The target is the sugar-specific transcriptional regulator TrmB from Halobacteria, possibly a single domain of it.

Target sequence: MSLSTTQPTATATDAARDVPATLQSPRTKLVYLYLAQGEASVDALQADLDISKITLYPILQTLAGHGLVERADGETFRCC

Starting antibody Fv, numbered sequentially along each chain: VH: EVQLVESGGGLVKPGGSLKLSCTASGFSISDSSTSWVRQTPEKRLEWVAFIFAIGGAIYYPDTVKGRFTISRDNAENTLYLQMSSLKSEDTAIYYCARVEGDTPRYWGLGTTLTVSS VL: DIQMTQSPSSLSASLGGRVTITCKASQDTNDDLAWYQHKPGKGPRLLIHYASKLQPGIPSRFSGSGSGRDYSFSISNLEPEDVATYYCLQYYDFFSFGAGTKLELK

Structure prediction before any mutation:
């Protein structure tokens, strides 16, 4: 169960660096953390993270559905 | 048991249109990514449409973009391929496939489209 | 677009023998490479995925290897049922298939 409620577990900044517990797949975390460093195209995400397009697009859709990333211009994504 | 049954193939003149159907059983069409893949008379295999399970995002190769439309009817558990502006190069056996582990894993037997004058 | 160069286009071999088919990708596919068997009147049958992983129910006489851009597929102890056309598939950037290899028995 959770730690004491009298001590802050994380600030808003710290929470923004971690993905929600429901997004615990290593690849999903990696994509999110990559985008936390700056926006990136799908091609760049694929090349730098070695993820197939067929795996990568559902990851991006999941992150977008949770409000964690958004499509910028064209096939470019960024953190919200 | 996963099954996919294509139908709707036939003979069409260049410039014509045709809609293919793929009825799925043993899984829900909305829970899986699916694709249409064709085999040309030269025995080459090429994908022509892809729809993701999550979000239903749709992708096409440049060869058919603007002419082909993939769609699905979740209530009928059926995948469709609407083809228009057909060319002789579109002559092929058309398969629908359920994607699993990023590959087309389960395939139908195909339905044949012939585009000829 | 990733192009797959498959060799040979056809081959003939004896029962009980061994054959090897190769595919070369125009760029690294991160082992997102599959092998299919296709017989007329049927849908393609997935044999191997992730370059070397045999699908459940596929006999162990089928095997795959390779990495990067260079991949190989082999059939040992050839049987009459192995008469078919074989295809590689990259699935790193959607799908690109090799041109196919038609296998015949002598």
């Amino acid at each position: 169960m959770s730690l004491s409620t009298t001590q802050p577990t994380a600030t808003a900044t710290d929470a923004a660096r971690d993905v929600p517990a429901t997004l615990q797949s290593p690849r999903t975390k990696l994509v999110y953390l990559y985008l936390a460093q700056g926006e990136a195209s799908v091609d760049a995400l694929q090349a730098d993270l070695d993820i197939s397009k067929i795996t990568l697009y559902p990851i991006l859709q999941t992150l977008a559905g949770h409000g964690l990333v958004e499509r910028a211009d064209g096939e470019t994504f960024r953190c919200c | 048991e996963v099954q996919l049954v294509e139908s709707g193939g036939g003979l069409v003149k260049p410039g014509g249109s045709l809609k293919l159907s793929c009825t799925a059983s043993g899984f829900s069409i909305s829970d899986s990514s699916t694709s249409w893949v064709r085999q040309t008379p030269e025995k080459r295999l090429e994908w022509v449409a892809f729809i993701f399970a999550i979000g239903g995002a749709i992708y096409y190769p440049d060869t058919v973009k603007g002419r082909f439309t993939i769609s699905r009817d979740n209530a009928e558990n059926t995948l469709y391929l609407q083809m228009s502006s057909l060319k002789s190069e579109d002559t092929a056996i058309y398969y629908c496939a359920r994607v699993e582990g990023d590959t087309p894993r389960y395939w139908g037997l195909g339905t044949t489209l012939t585009v000829s004058s | 677009d990733i192009q797959m160069t498959q060799s040979p286009s056809s081959l003939s071999a004896s029962l009980g023998g061994r054959v090897t088919i190769t595919c070369k990708a125009s760029q690294d596919t991160n082992d997102d490479l599959a092998w299919y068997q296709h017989k007329p009147g049927k849908g393609p049958r997935l044999l191997i995925h992730y370059a070397s992983k045999l699908q459940p129910g596929i006999p162990s006489r089928f095997s795959g290897s390779g990495s990067g851009r260079d991949y190989s597929f082999s059939i040992s102890n050839l049987e009459p049922e192995d008469v078919a056309t074989y295809y590689c598939l990259q699935y790193y950037d959607f799908f690109s298939f090799g041109a196919g290899t038609k296998l015949e028995l002598k």

All structures and binding outcomes here come from computation, not measurement.

Q: What happens with the light-chain replacements D32I and D93K?

A: The variant is predicted to bind far more weakly than the starting design, which stays the baseline. Asp32 in CDR-L1 only grazes target Ser52, but Asp93 in CDR-L3 forms a salt bridge with target Lys53. A lysine there would set two positive charges together. That explanation is tentative, since the variant cannot be placed on the target reliably.

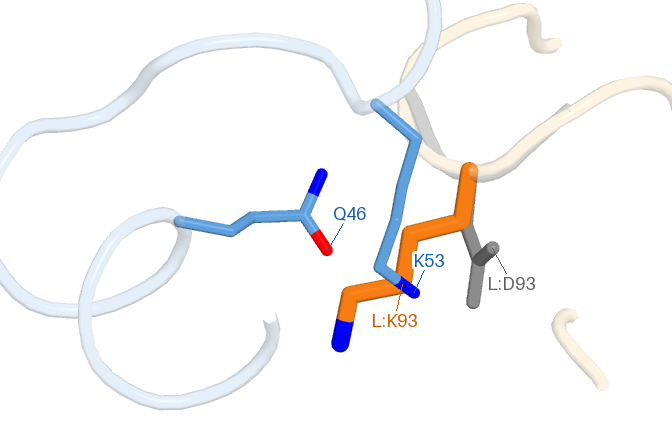
Light-chain D93K, overlaid on the baseline's pose near target Gln46 and Lys53, with the old side chain gray, the new one orange and the target blue. These views use one predicted model apiece and draw its polar contacts as dashes; the text goes by what most predictions agree on, which may be fewer bonds.

Q: What about heavy-chain Y59S with light-chain D32M?

A: This pair is expected to help, and it becomes the baseline. Met32 packs against target Asp50, Ile51 and Ser52, plausibly because it is longer than aspartate and brings no negative charge near Asp50. That may outweigh the losses. Ser59 in CDR-H2 gives up the tyrosine's contact with target Tyr57, heavy-chain Ile54 loosens from target Gln61, and light-chain Asn30 lets go of target Asp50.

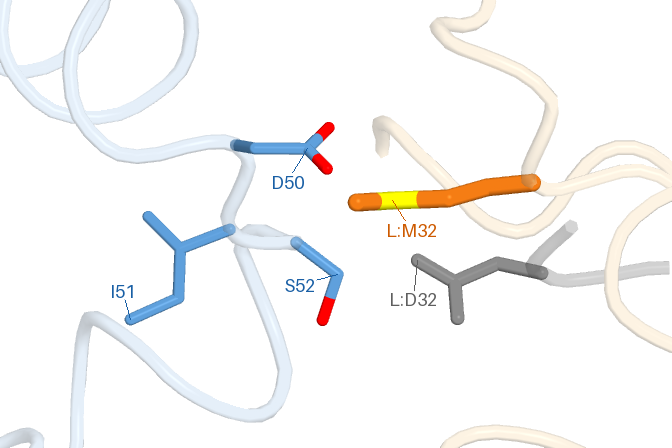
Light-chain D32M beside target Asp50, Ile51 and Ser52.

Q: How do heavy-chain I54L and light-chain D93T fare?

A: They are expected to hurt badly. Leu54 in CDR-H2 skims target Pro58, Gln61 and Thr62, just as isoleucine does. Thr93 hydrogen-bonds to target Lys53 but cannot form a salt bridge, which suggests that a neutral partner is a poor substitute for a charged one.

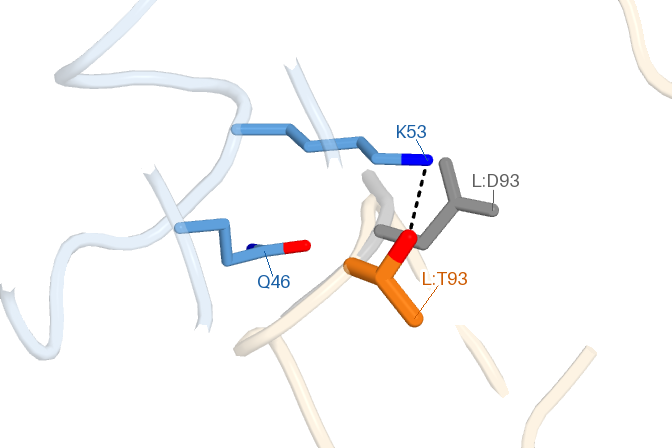
Light-chain D93T with target Gln46 and Lys53.

Q: And Y92W with F94L, both in light-chain CDR-L3?

A: Predicted binding is much weaker. Trp92 keeps the backbone hydrogen bonds to target Gln46 and Lys53 and spreads onto Ala47, Asp50, Ile51 and Ser52. Leu94, however, only brushes target Lys53 and Ile54, whereas phenylalanine packs against both and Tyr57. Losing that ring may be the cost, though tryptophan's extra bulk could also be unwelcome.

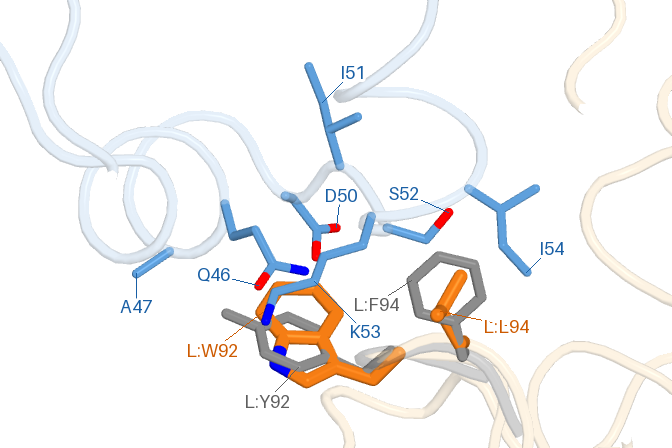
Light-chain Y92W and F94L with target Gln46, Ala47 and Asp50 through Ile54.

Q: What do heavy-chain I54V and light-chain Y92F do?

A: The variant is predicted to bind more weakly. Val54 retains just a glancing contact with target Gln61, while Phe92 keeps the tyrosine's packing and backbone hydrogen bonds despite lacking its hydroxyl. Such small contact changes do not explain the drop.

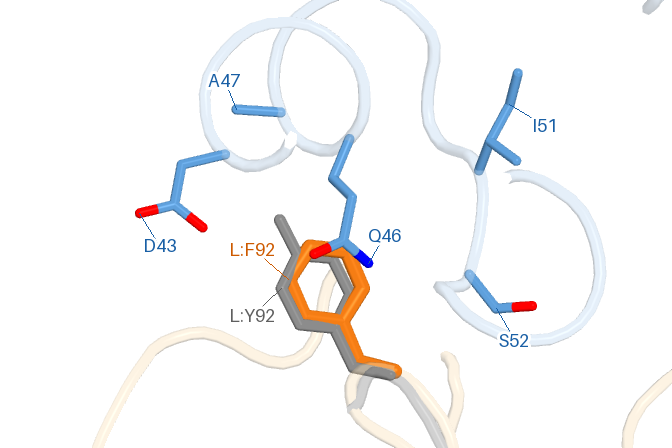
Light-chain Y92F near target Asp43, Gln46, Ala47, Ile51 and Ser52.

Q: What comes of heavy-chain V99G and light-chain Y50H?

A: Together they are expected to hurt greatly, and no dependable pose emerges. In the baseline, Val99 in CDR-H3 lightly touches target Ile54, and Tyr50 in CDR-L2 hydrogen-bonds to target Asp50. Glycine may make its loop too flexible, and the shorter histidine may not reach its partner.

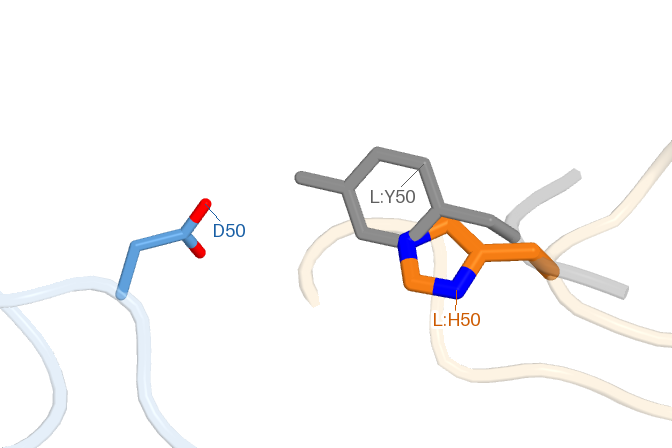
Light-chain Y50H with target Asp50.

Q: How does heavy-chain F50V combine with light-chain D93G?

A: The combination is predicted to bind much more weakly. Val50 in CDR-H2 loses phenylalanine's hydrophobic packing on target Ile54, and Gly93 has no side chain to pair with target Lys53. Either loss could matter, and new contacts, including heavy-chain Ala57 against target Gln61, apparently do not compensate.

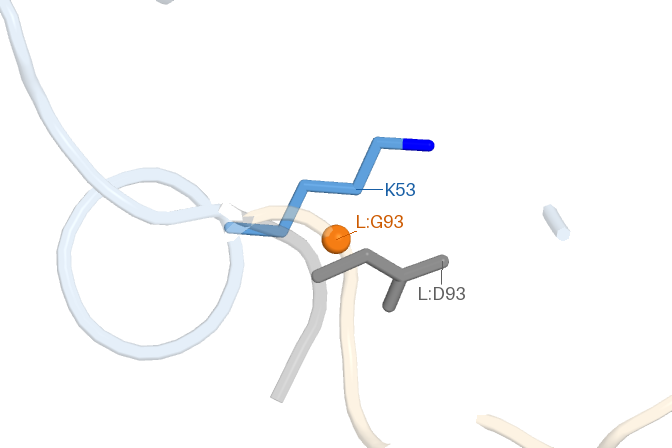
Light-chain D93G with target Lys53.

Q: What about V99L and D102P in heavy-chain CDR-H3?

A: These replacements are expected to hurt substantially. Leu99 packs more fully on target Ile54, but Pro102 loses the aspartate's hydrogen bonds to target Ser52 and Thr55. Proline's side chain cannot accept bonds from those hydroxyls, and it may also reshape the loop.

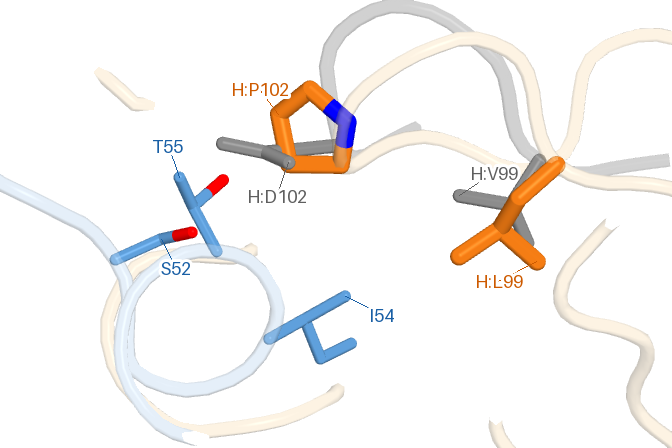
Heavy-chain D102P and V99L with target Ser52, Ile54 and Thr55.

Q: Where do light-chain Y50F and F94Y leave the design?

A: Predicted binding is about the same, so the baseline stands. Phe50 loses the hydrogen bond to target Asp50, while Tyr94 preserves the packing on target Lys53, Ile54 and Tyr57. Unless the effects cancel, that bond is dispensable and position 94 accepts either ring.

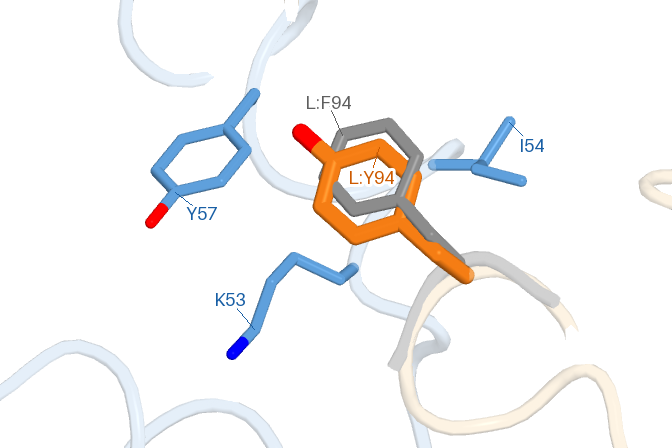
Light-chain F94Y with target Lys53, Ile54 and Tyr57.

Q: What happens when heavy-chain F52L accompanies heavy-chain D102P?

A: Far weaker binding is predicted, and the pose becomes uncertain. The baseline's Phe52 in CDR-H2 lies against target Ile54, Tyr57 and Pro58, a patch that leucine may cover less well. Proline again removes the carboxylate facing target Ser52 and Thr55, so leucine's share is unclear.

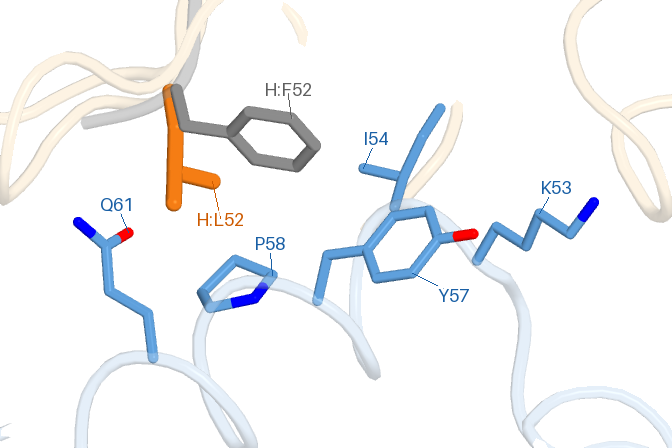
Heavy-chain F52L, overlaid on the baseline's pose, with target Lys53, Ile54, Tyr57, Pro58 and Gln61.

Q: And heavy-chain F52H with light-chain Y92I?

A: The pair is expected to hurt a great deal. His52 still packs on target Ile54 and Pro58 but loses Tyr57, perhaps because its ring is smaller and more polar. Ile92 keeps its packing on target Gln46 and its backbone bond to Lys53, but drops the hydrogen bond to Gln46. Light-chain Asn30 regains contact with target Asp50, seemingly to little effect.

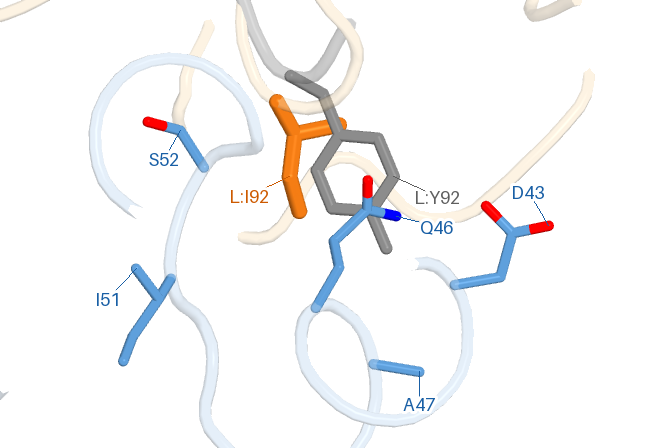
Light-chain Y92I near target Asp43, Gln46, Ala47, Ile51 and Ser52.

Q: How do light-chain Y91T and D93V perform?

A: This variant is predicted to bind far more weakly. Position 91 in CDR-L3 only grazes target Ser52 either way. Val93 still packs on target Lys53, but without a salt bridge. Every replacement of Asp93 so far comes with a large drop, pointing to its charge, although none is tested alone.

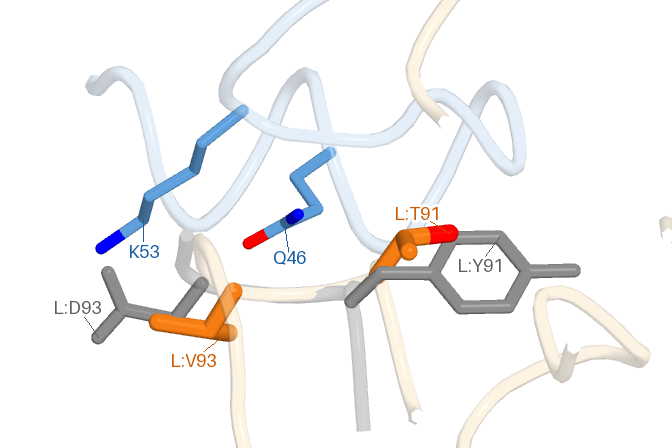
Light-chain D93V and Y91T with target Gln46 and Lys53.

Q: What is the effect of heavy-chain F50N and I54T?

A: They are expected to hurt considerably. Small, polar Asn50 hardly reaches target Ile54, while Thr54 keeps isoleucine's faint contacts. Heavy-chain Asp102 gains a salt bridge with target Arg27 but also stops packing on Ile54. Leaving that hydrophobic target residue less covered is a likely cause.

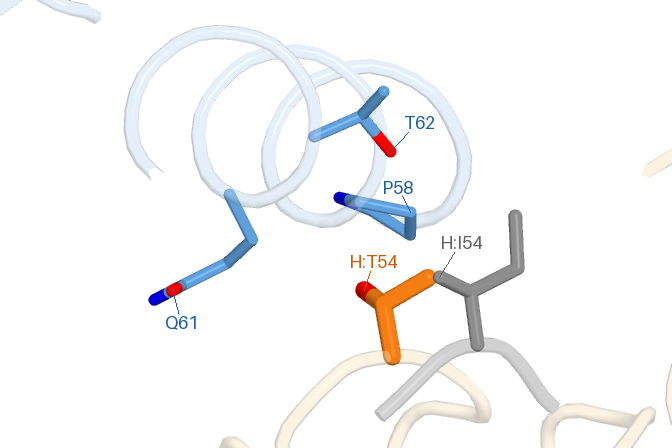
Heavy-chain I54T with target Pro58, Gln61 and Thr62.

Q: What about heavy-chain S59Y and D102E?

A: The variant is predicted to bind more tightly and becomes the baseline. The restored Tyr59 packs against target Tyr57 again. Glu102 keeps the hydrogen bonds to target Ser52 and Thr55, though not the packing on Ile54. The recovered aromatic contact, the carboxylate's longer reach or both could account for the gain.

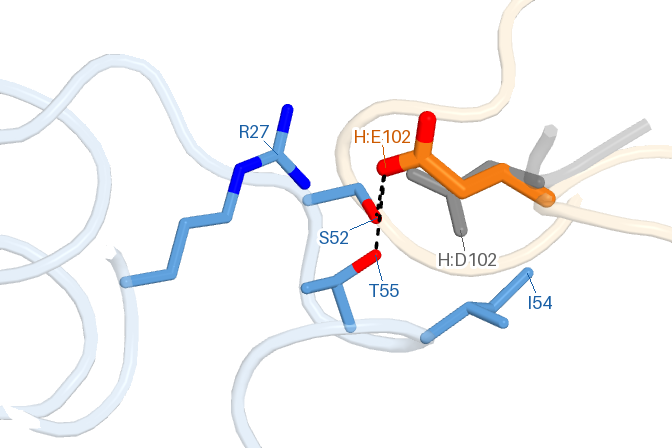
Heavy-chain D102E with target Arg27, Ser52, Ile54 and Thr55.

Q: What follows from light-chain N30A and M32H?

A: Little change in binding is expected, and neither is kept. In this baseline, Asn30 hydrogen-bonds to target Asp50, whereas Ala30 simply packs against it. His32 keeps methionine's contact with target Ser52 but loses Ile51. This stretch of CDR-L1 appears fairly tolerant.

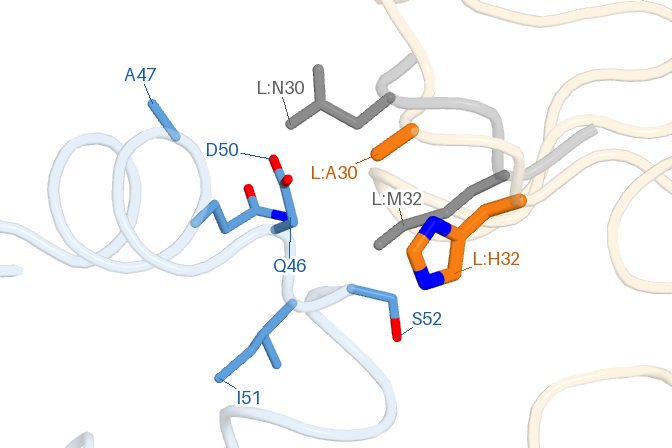
Light-chain M32H and N30A with target Gln46, Ala47, Asp50, Ile51 and Ser52.

Q: How do heavy-chain F52I and I54H turn out?

A: Much weaker binding is predicted. Ile52 holds on to target Pro58 but loses Ile54 and Tyr57, and His54 makes no lasting contact. Heavy-chain Glu102 gains a salt bridge with target Arg27 and a hydrogen bond to the Ser52 backbone, yet these apparently cannot make up for the lost aromatic packing.

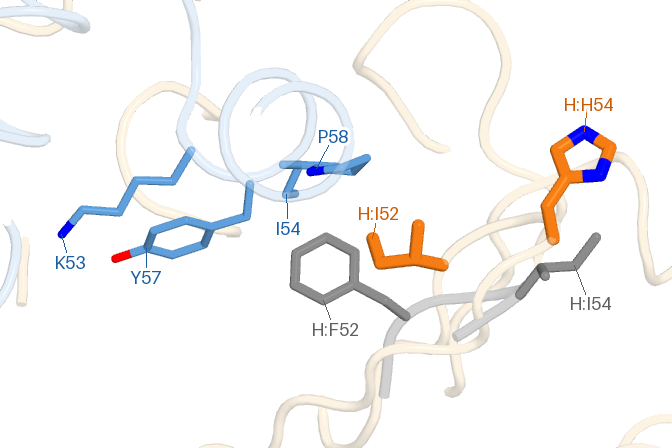
Heavy-chain F52I and I54H with target Lys53, Ile54, Tyr57 and Pro58.

The best design overall carries light-chain D32M and heavy-chain D102E, with heavy-chain Tyr59 restored. It has a confidently modelled interface and is predicted to bind far more tightly than the starting design.

Final sequence: VH: EVQLVESGGGLVKPGGSLKLSCTASGFSISDSSTSWVRQTPEKRLEWVAFIFAIGGAIYYPDTVKGRFTISRDNAENTLYLQMSSLKSEDTAIYYCARVEGETPRYWGLGTTLTVSS VL: DIQMTQSPSSLSASLGGRVTITCKASQDTNDMLAWYQHKPGKGPRLLIHYASKLQPGIPSRFSGSGSGRDYSFSISNLEPEDVATYYCLQYYDFFSFGAGTKLELK

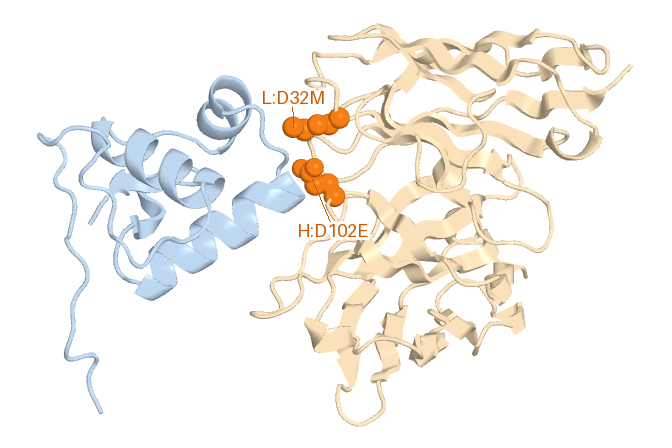
The final complex, with the target pale blue, the binder pale orange and side chains that differ from the start as orange spheres.

The predictions favor aromatic cover over the target's helical patch of Ile54, Tyr57 and Pro58. It comes from heavy-chain Phe50, Phe52 and Tyr59, and from light-chain Phe95 and a phenylalanine or tyrosine at 94. They also favor two carboxylates, with light-chain Asp93 facing target Lys53 and heavy-chain Glu102 facing target Ser52 and Thr55. Light-chain Tyr92 is best kept, with its backbone bonded to target Gln46 and Lys53, while an uncharged methionine or histidine at light-chain 32 appears to suit the loop around target Ser52.

Because replacements come in pairs, each preference is an inference. With that caution, the predictions argue against removing either carboxylate, swapping the central rings for smaller side chains, or assuming that extra contacts elsewhere will repay those losses.